# Reshaping a minibinder against a YCII-related protein

The target was a bacterial YCII-related domain-containing protein.

Target sequence: MSYRAVEDFMPLALQHGPAHVARLHEFRDRGLLLMVGTFDEPMNGDAMGVFTTREAAEEFIAGDPFVLGGVVASHSVRPWNEVLHPG

Starting binder: SIDYEGPFKYVVAMYELSGSRRFLESFLRVIVRMMRADGAVDERLFRRFREVLRRAGFSEEEIEEILAQ

In silico complex, binder last:
Amino acid sequence: MSYRAVEDFMPLALQHGPAHVARLHEFRDRGLLLMVGTFDEPMNGDAMGVFTTREAAEEFIAGDPFVLGGVVASHSVRPWNEVLHPG
Amino acid sequence: SIDYEGPFKYVVAMYELSGSRRFLESFLRVIVRMMRADGAVDERLFRRFREVLRRAGFSEEEIEEILAQ
Repeated sequence: MSYRAVEDFMPLALQHGPAHVARLHEFRDRGLLLMVGTFDEPMNGDAMGVFTTREAAEEFIAGDPFVLGGVVASHSVRPWNEVLHPG
Repeated sequence: SIDYEGPFKYVVAMYELSGSRRFLESFLRVIVRMMRADGAVDERLFRRFREVLRRAGFSEEEIEEILAQ
């Protein structure tokens, strides 16, 4: 799963952040979200998450406060294969 | 007035998960700008901002510059 944020995303992310983090924890606790991260160069609000299934990623997106609240400009879900597991 | 406790907790939670000093600095600068624009500077919250920034390794000079937004 990949997110692209709107240009002026930080005020919106601050507004919706607590609910977004709660959903991250929920999906992690359900065993559906394996990894999530953001980018520093550029730090533009883009994010990437690894889910166990496409259906889990689509469920997350559908109720994500960042999507519903307008932080996320676009999103996509693509299957991928882990090649080398970090230690 | 806007409650900035939630936004602050979000930024701290994300910093604690990632270790990203850049994330912490960038979002705290936005919070400070928003508080100052509202005329709603909360000195108790600024004290907590300083504590988090010190723990993250920012110098006192850097901290005061961040809070002067």

All structures and binding effects here were computed, and would need confirming by experiment.

## The helices facing target L14 and V21

The first candidate changed the binder's V to L at position 11, M to Y at position 14 and I to F at position 31. These replacements were predicted to compromise binding. Originally, binder M14 lay against target V21 and I31 against target L14, which V11 only grazed. The variant could not be placed reliably, perhaps because larger side chains crowded the interface.

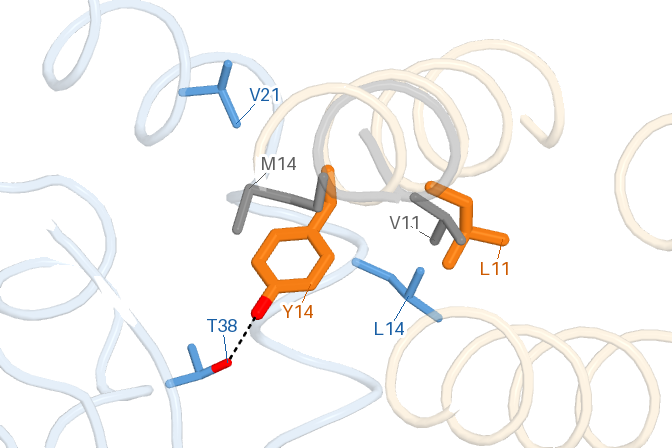
M to Y at position 14 and V to L at position 11 (old gray, new orange), with target L14, V21 and T38 (blue). These views use one predicted model apiece and draw its polar contacts as dashes; a bond that most other predictions lack is treated as absent in the text.

Next came M to W at position 14 and V to L at position 30. The expected effect on affinity was detrimental. Binder V30 had rested on target M10 and L14. Both replacements added bulk, but without a trustworthy complex the cause stayed uncertain.

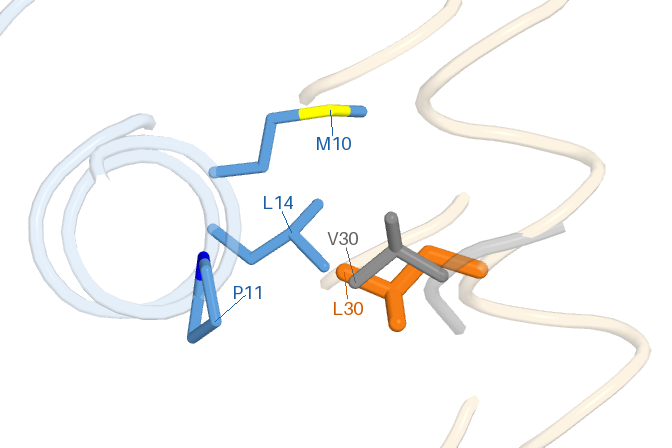
V to L at position 30, with target M10, P11 and L14.

Changing F to S at position 23 and V to W at position 30 hurt predicted binding. Serine removed a ring that had touched target M43, while tryptophan demanded much more room than valine. No dependable binding arrangement emerged.

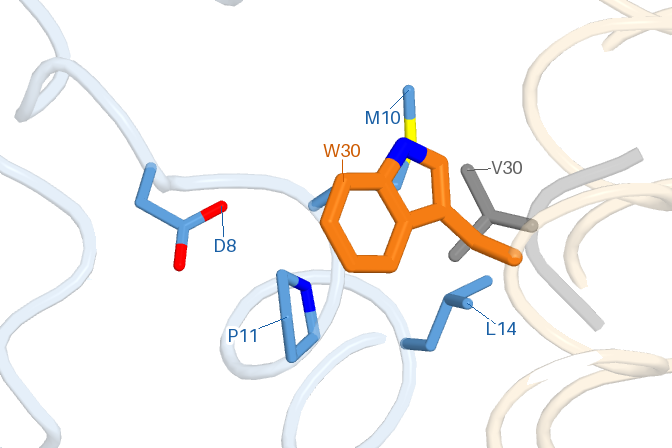
V to W at position 30, with target M10, P11 and L14.

With Y to L at position 10 and M to I at position 14, the modelled hold was looser than the starting design's. Binder Y10 had covered target G17, P18, V21 and F66, where glycine's lack of a side chain plausibly left room for a flat ring. The new contacts could not be established.

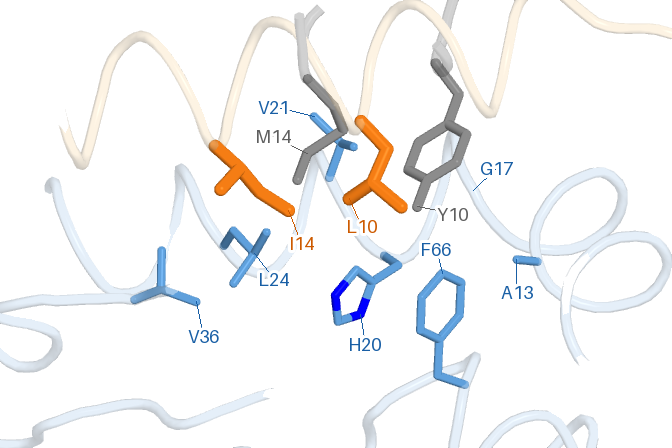
Y to L at position 10 and M to I at position 14, with target G17, V21 and F66.

## The target loop around D40 and M43

Replacing Y to V at position 10, R to N at position 22 and F to W at position 23 was predicted to leave binding about the same. Binder V10 lost target F66, and N22 gave up arginine's hydrogen bond to the target D40 backbone and salt bridge with E41. However, binder W23 spread onto target F9, M10 and T38 and hydrogen-bonded to D40 and the F39 backbone. Gains may have offset losses.

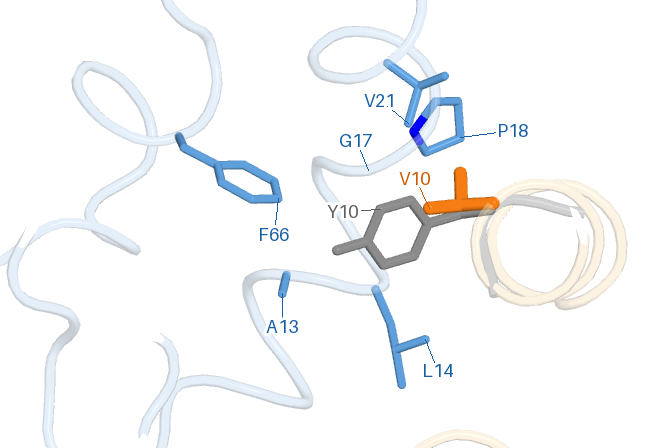
Y to V at position 10, with target G17, P18, V21 and F66.

For R to S at position 22, F to A at position 27 and V to Y at position 41, essentially no effect on affinity was expected. Binder S22 hydrogen-bonded to target D40, and position 41 stayed out of steady contact. Binder F27 had touched target F9, M10, A13, L14 and M43, whereas alanine reached only M10, suggesting that a well-connected ring could be dispensable. The starting design stayed in place.

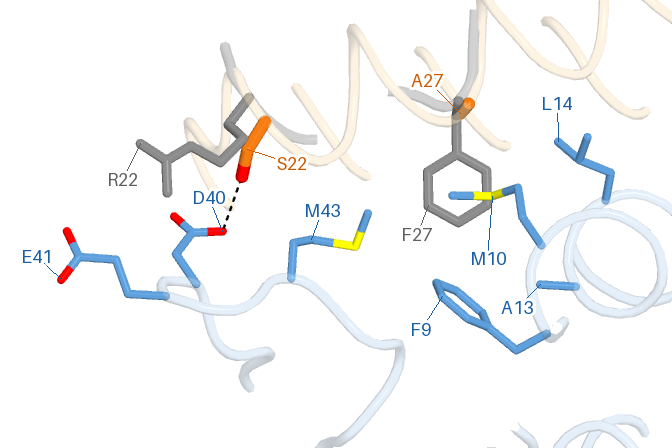
F to A at position 27 and R to S at position 22, with target M10, L14 and D40.

## The target surface from M10 to V21

Changing I to F at position 2 and P to A at position 7 greatly helped predicted binding. Binder I2 had made no lasting contact, but F2 lay against target L14 and Q15, plausibly burying more nonpolar surface. Position 7 touched target L14 either way, though alanine may have suited the first helix better. Their contributions could not be separated, and both were carried forward.

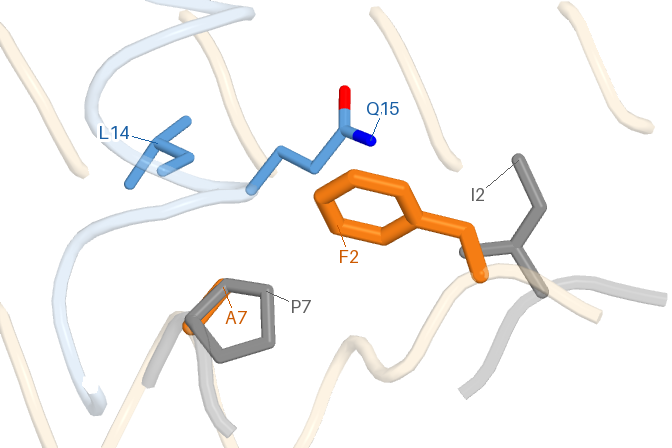
I to F at position 2 and P to A at position 7, with target L14 and Q15.

Against this new best design so far, Y to G at position 10 with V to L at position 30 gave a far looser modelled hold. No reliable complex emerged. Glycine removed the ring covering target L14, G17, P18 and V21, and may have destabilized the helix. Leucine again enlarged the side chain facing target M10.

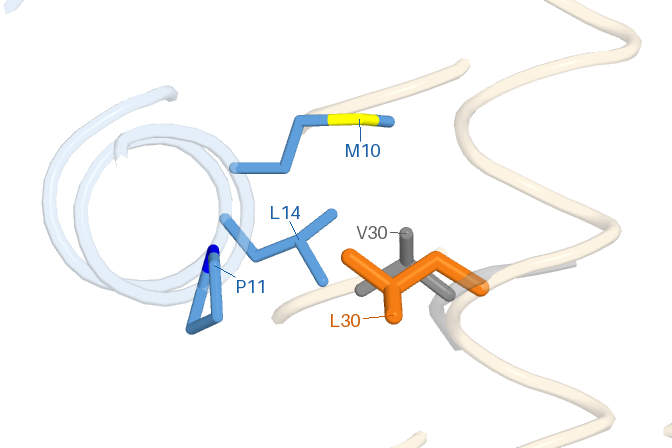
V to L at position 30, with target M10, P11 and L14.

Another candidate combined F to T at position 2, Y to I at position 10 and F to Y at position 27. Binding was predicted to be severely compromised. All the original rings had touched target L14, and two were removed while the third gained a hydroxyl. Poorer nonpolar packing was a plausible cause, though the variant's placement was uncertain.

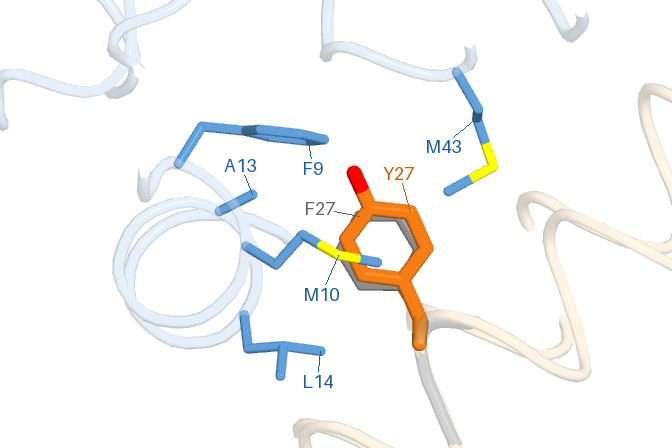
F to Y at position 27, overlaid on the earlier design's pose, with target M10, A13 and L14.

## The second helix and its neighbours

For F to Y at position 23 and M to G at position 34, the computed effect on affinity was strongly detrimental. Binder F23 had only brushed target M43, while Y23 settled against F9, M10, T38 and M43 and hydrogen-bonded to the F39 and G45 backbones. Meanwhile, binder position 34 lost target P11, and F27 lost target F9. Those losses, or glycine's flexibility within a helix, may have outweighed the gains.

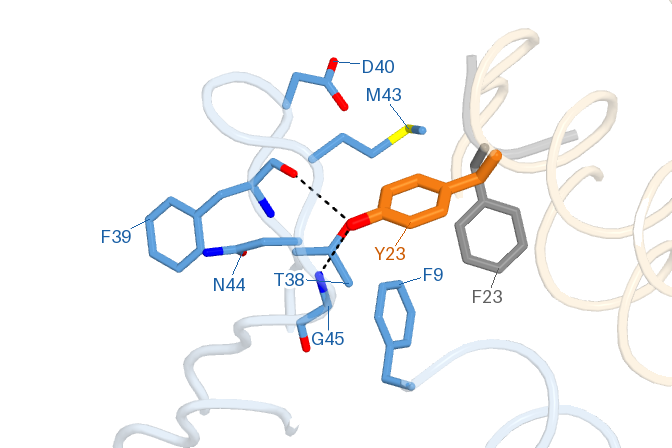
F to Y at position 23, with target F9, T38, F39, M43 and G45.

Changing S to A at position 26 and R to K at position 29 helped predicted binding. Binder S26 had leaned on target M43, whereas A26 just skimmed M10 and M43, and position 29 had no steady contact either way. Binder R22 traded its bond to the target D40 backbone for a salt bridge with E41. The contacts explained little, though alanine's preference for helices may have contributed. Both replacements were kept.

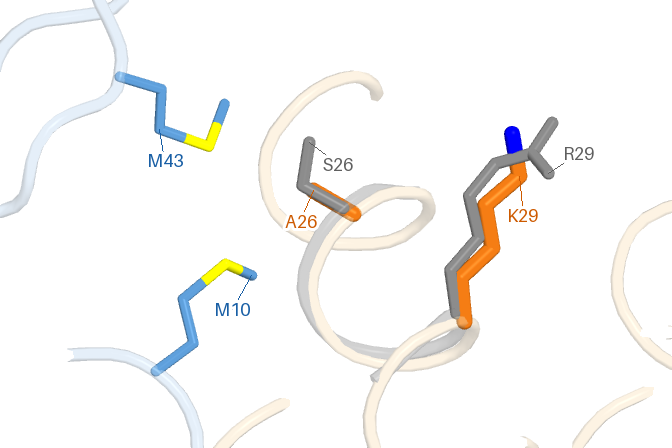
S to A at position 26 and R to K at position 29, with target M10 and M43.

With V to I at position 12, F to L at position 23 and F to Y at position 27, the predicted hold was looser than that of the best design so far. Position 12 remained off the interface, and L23 grazed target M43 as F23 had. Binder Y27 lost target F9 and A13. Since alanine had been tolerated there, an awkwardly placed hydroxyl seemed a likelier problem than lost contact.

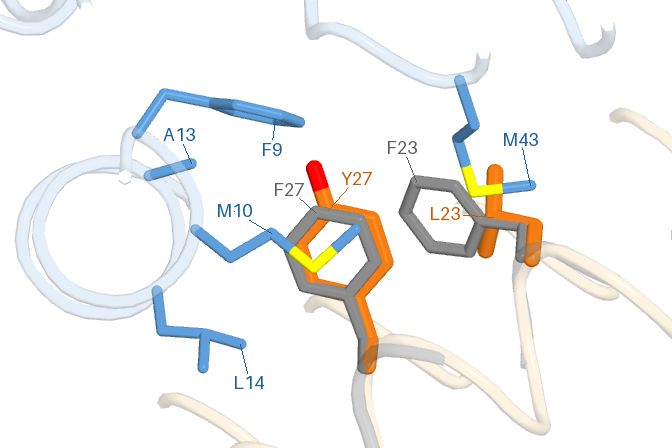
F to Y at position 27 and F to L at position 23, with target F9, A13 and M43.

A candidate with Y to W at position 10, F to A at position 27 and V to T at position 30 was expected to bind better. Binder W10 kept tyrosine's contacts, added target A13 and F66, and hydrogen-bonded to the G17 backbone. Binder A27 retained only target M10, possibly making room for the larger ring, while T30, similar to valine in size, added target P11. All three were carried forward.

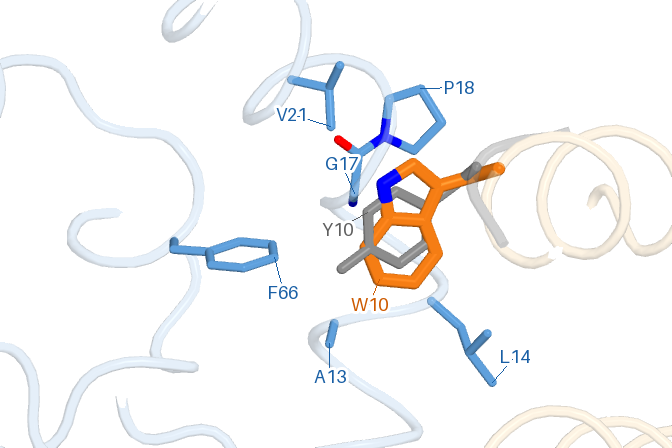
Y to W at position 10, with target A13, G17 and F66.

## Around target L14 and beyond

For F to M at position 2, W to L at position 10 and I to K at position 31, the predicted effect on affinity was severely detrimental. The original residues had all touched target L14, and the variant had no convincing placement. Removing rings and bringing a charge to this nonpolar patch could both have been costly.

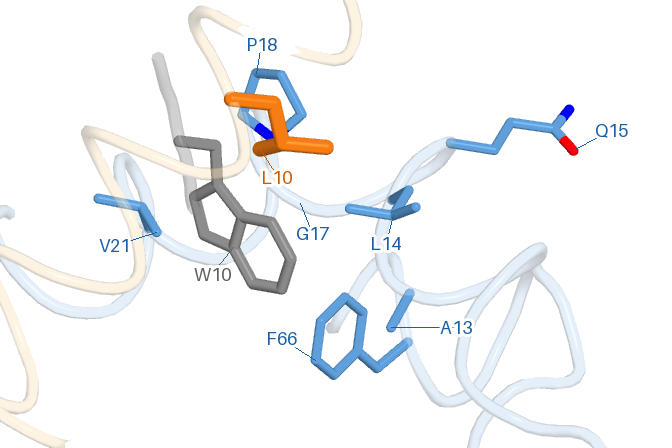
W to L at position 10, with target L14, G17, V21 and F66.

Changing L to A at position 17, D to N at position 38 and E to R at position 51 helped computed binding. None of these positions steadily touched the target before or after, and binder M34 lost target P11, so contacts did not explain the gain. This candidate became the best design so far.

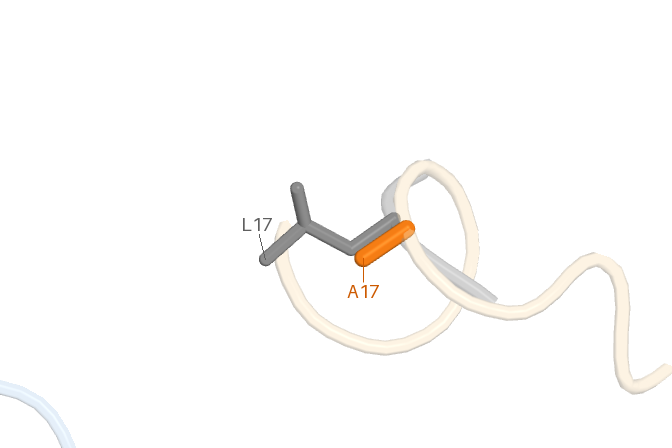
L to A at position 17, with no target residue near enough to draw.

With I to L at position 31 and V to A at position 52, the modelled hold was neither clearly firmer nor looser. Leucine, similarly sized and nonpolar, preserved the contact with target L14. Position 52 stayed off the interface, and binder M34 regained target P11. Neither replacement was kept.

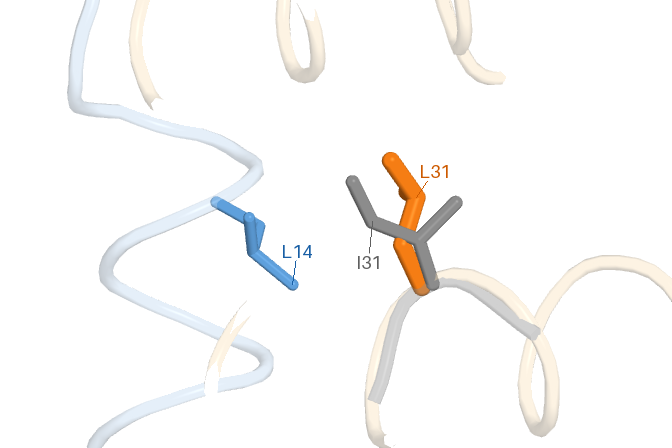
I to L at position 31, with target L14.

The combination of S to H at position 20 and F to M at position 23 was predicted to compromise binding greatly. Binder H20 lost serine's hydrogen bond to target D40, and binder R22 lost its bond to that residue's backbone. Binder M23 kept target M43 but lost M10. Histidine may have been too bulky for this polar junction.

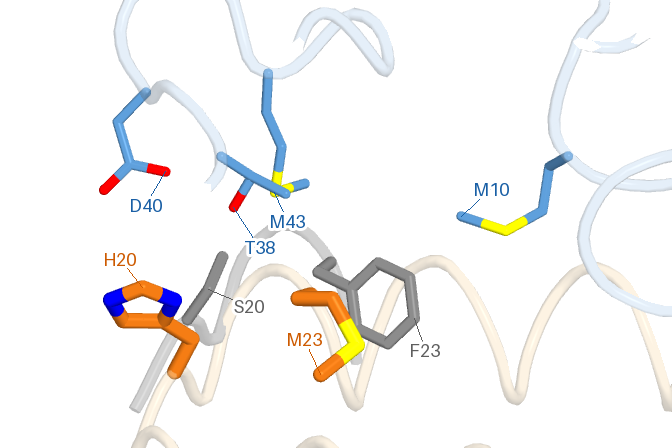
F to M at position 23 and S to H at position 20, with target M10, D40 and M43.

## The interface as a whole

The best design overall carried F2, A7, W10, A17, A26, A27, K29, T30, N38 and R51. Its interface was confidently modelled, and its predicted binding was far better than the starting design's.

Final binder: SFDYEGAFKWVVAMYEASGSRRFLEAALKTIVRMMRANGAVDERLFRRFRRVLRRAGFSEEEIEEILAQ

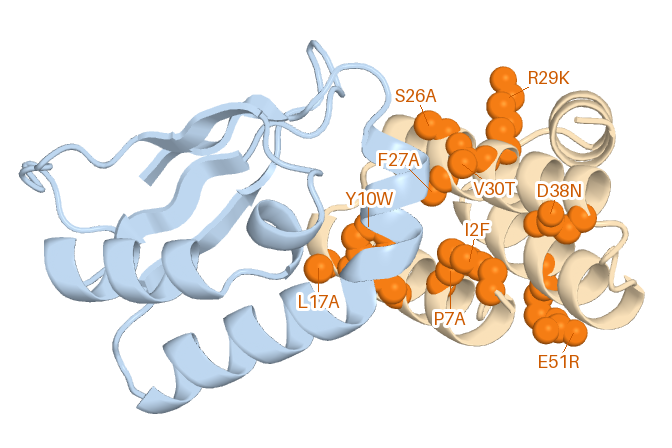
The final complex, with the target pale blue, the binder pale orange and the changed side chains as orange spheres.

The predictions favored aromatic cover of the target surface from L14 to V21, with phenylalanine at binder position 2 and tryptophan at 10, supported by alanine at 7 and isoleucine or leucine at 31. Near target M10, they favored compact side chains at binder positions 26, 27 and 30. At the target loop, they favored hydrogen bonds to D40 from binder S20 and position 22, beside an aromatic residue at 23 facing target M43.

Because replacements always came in groups, these preferences remained inferences. With that caveat, the predictions argued against helical glycines, extra bulk at binder positions 14, 20 or 30, tyrosine at 27, and lysine or phenylalanine at 31.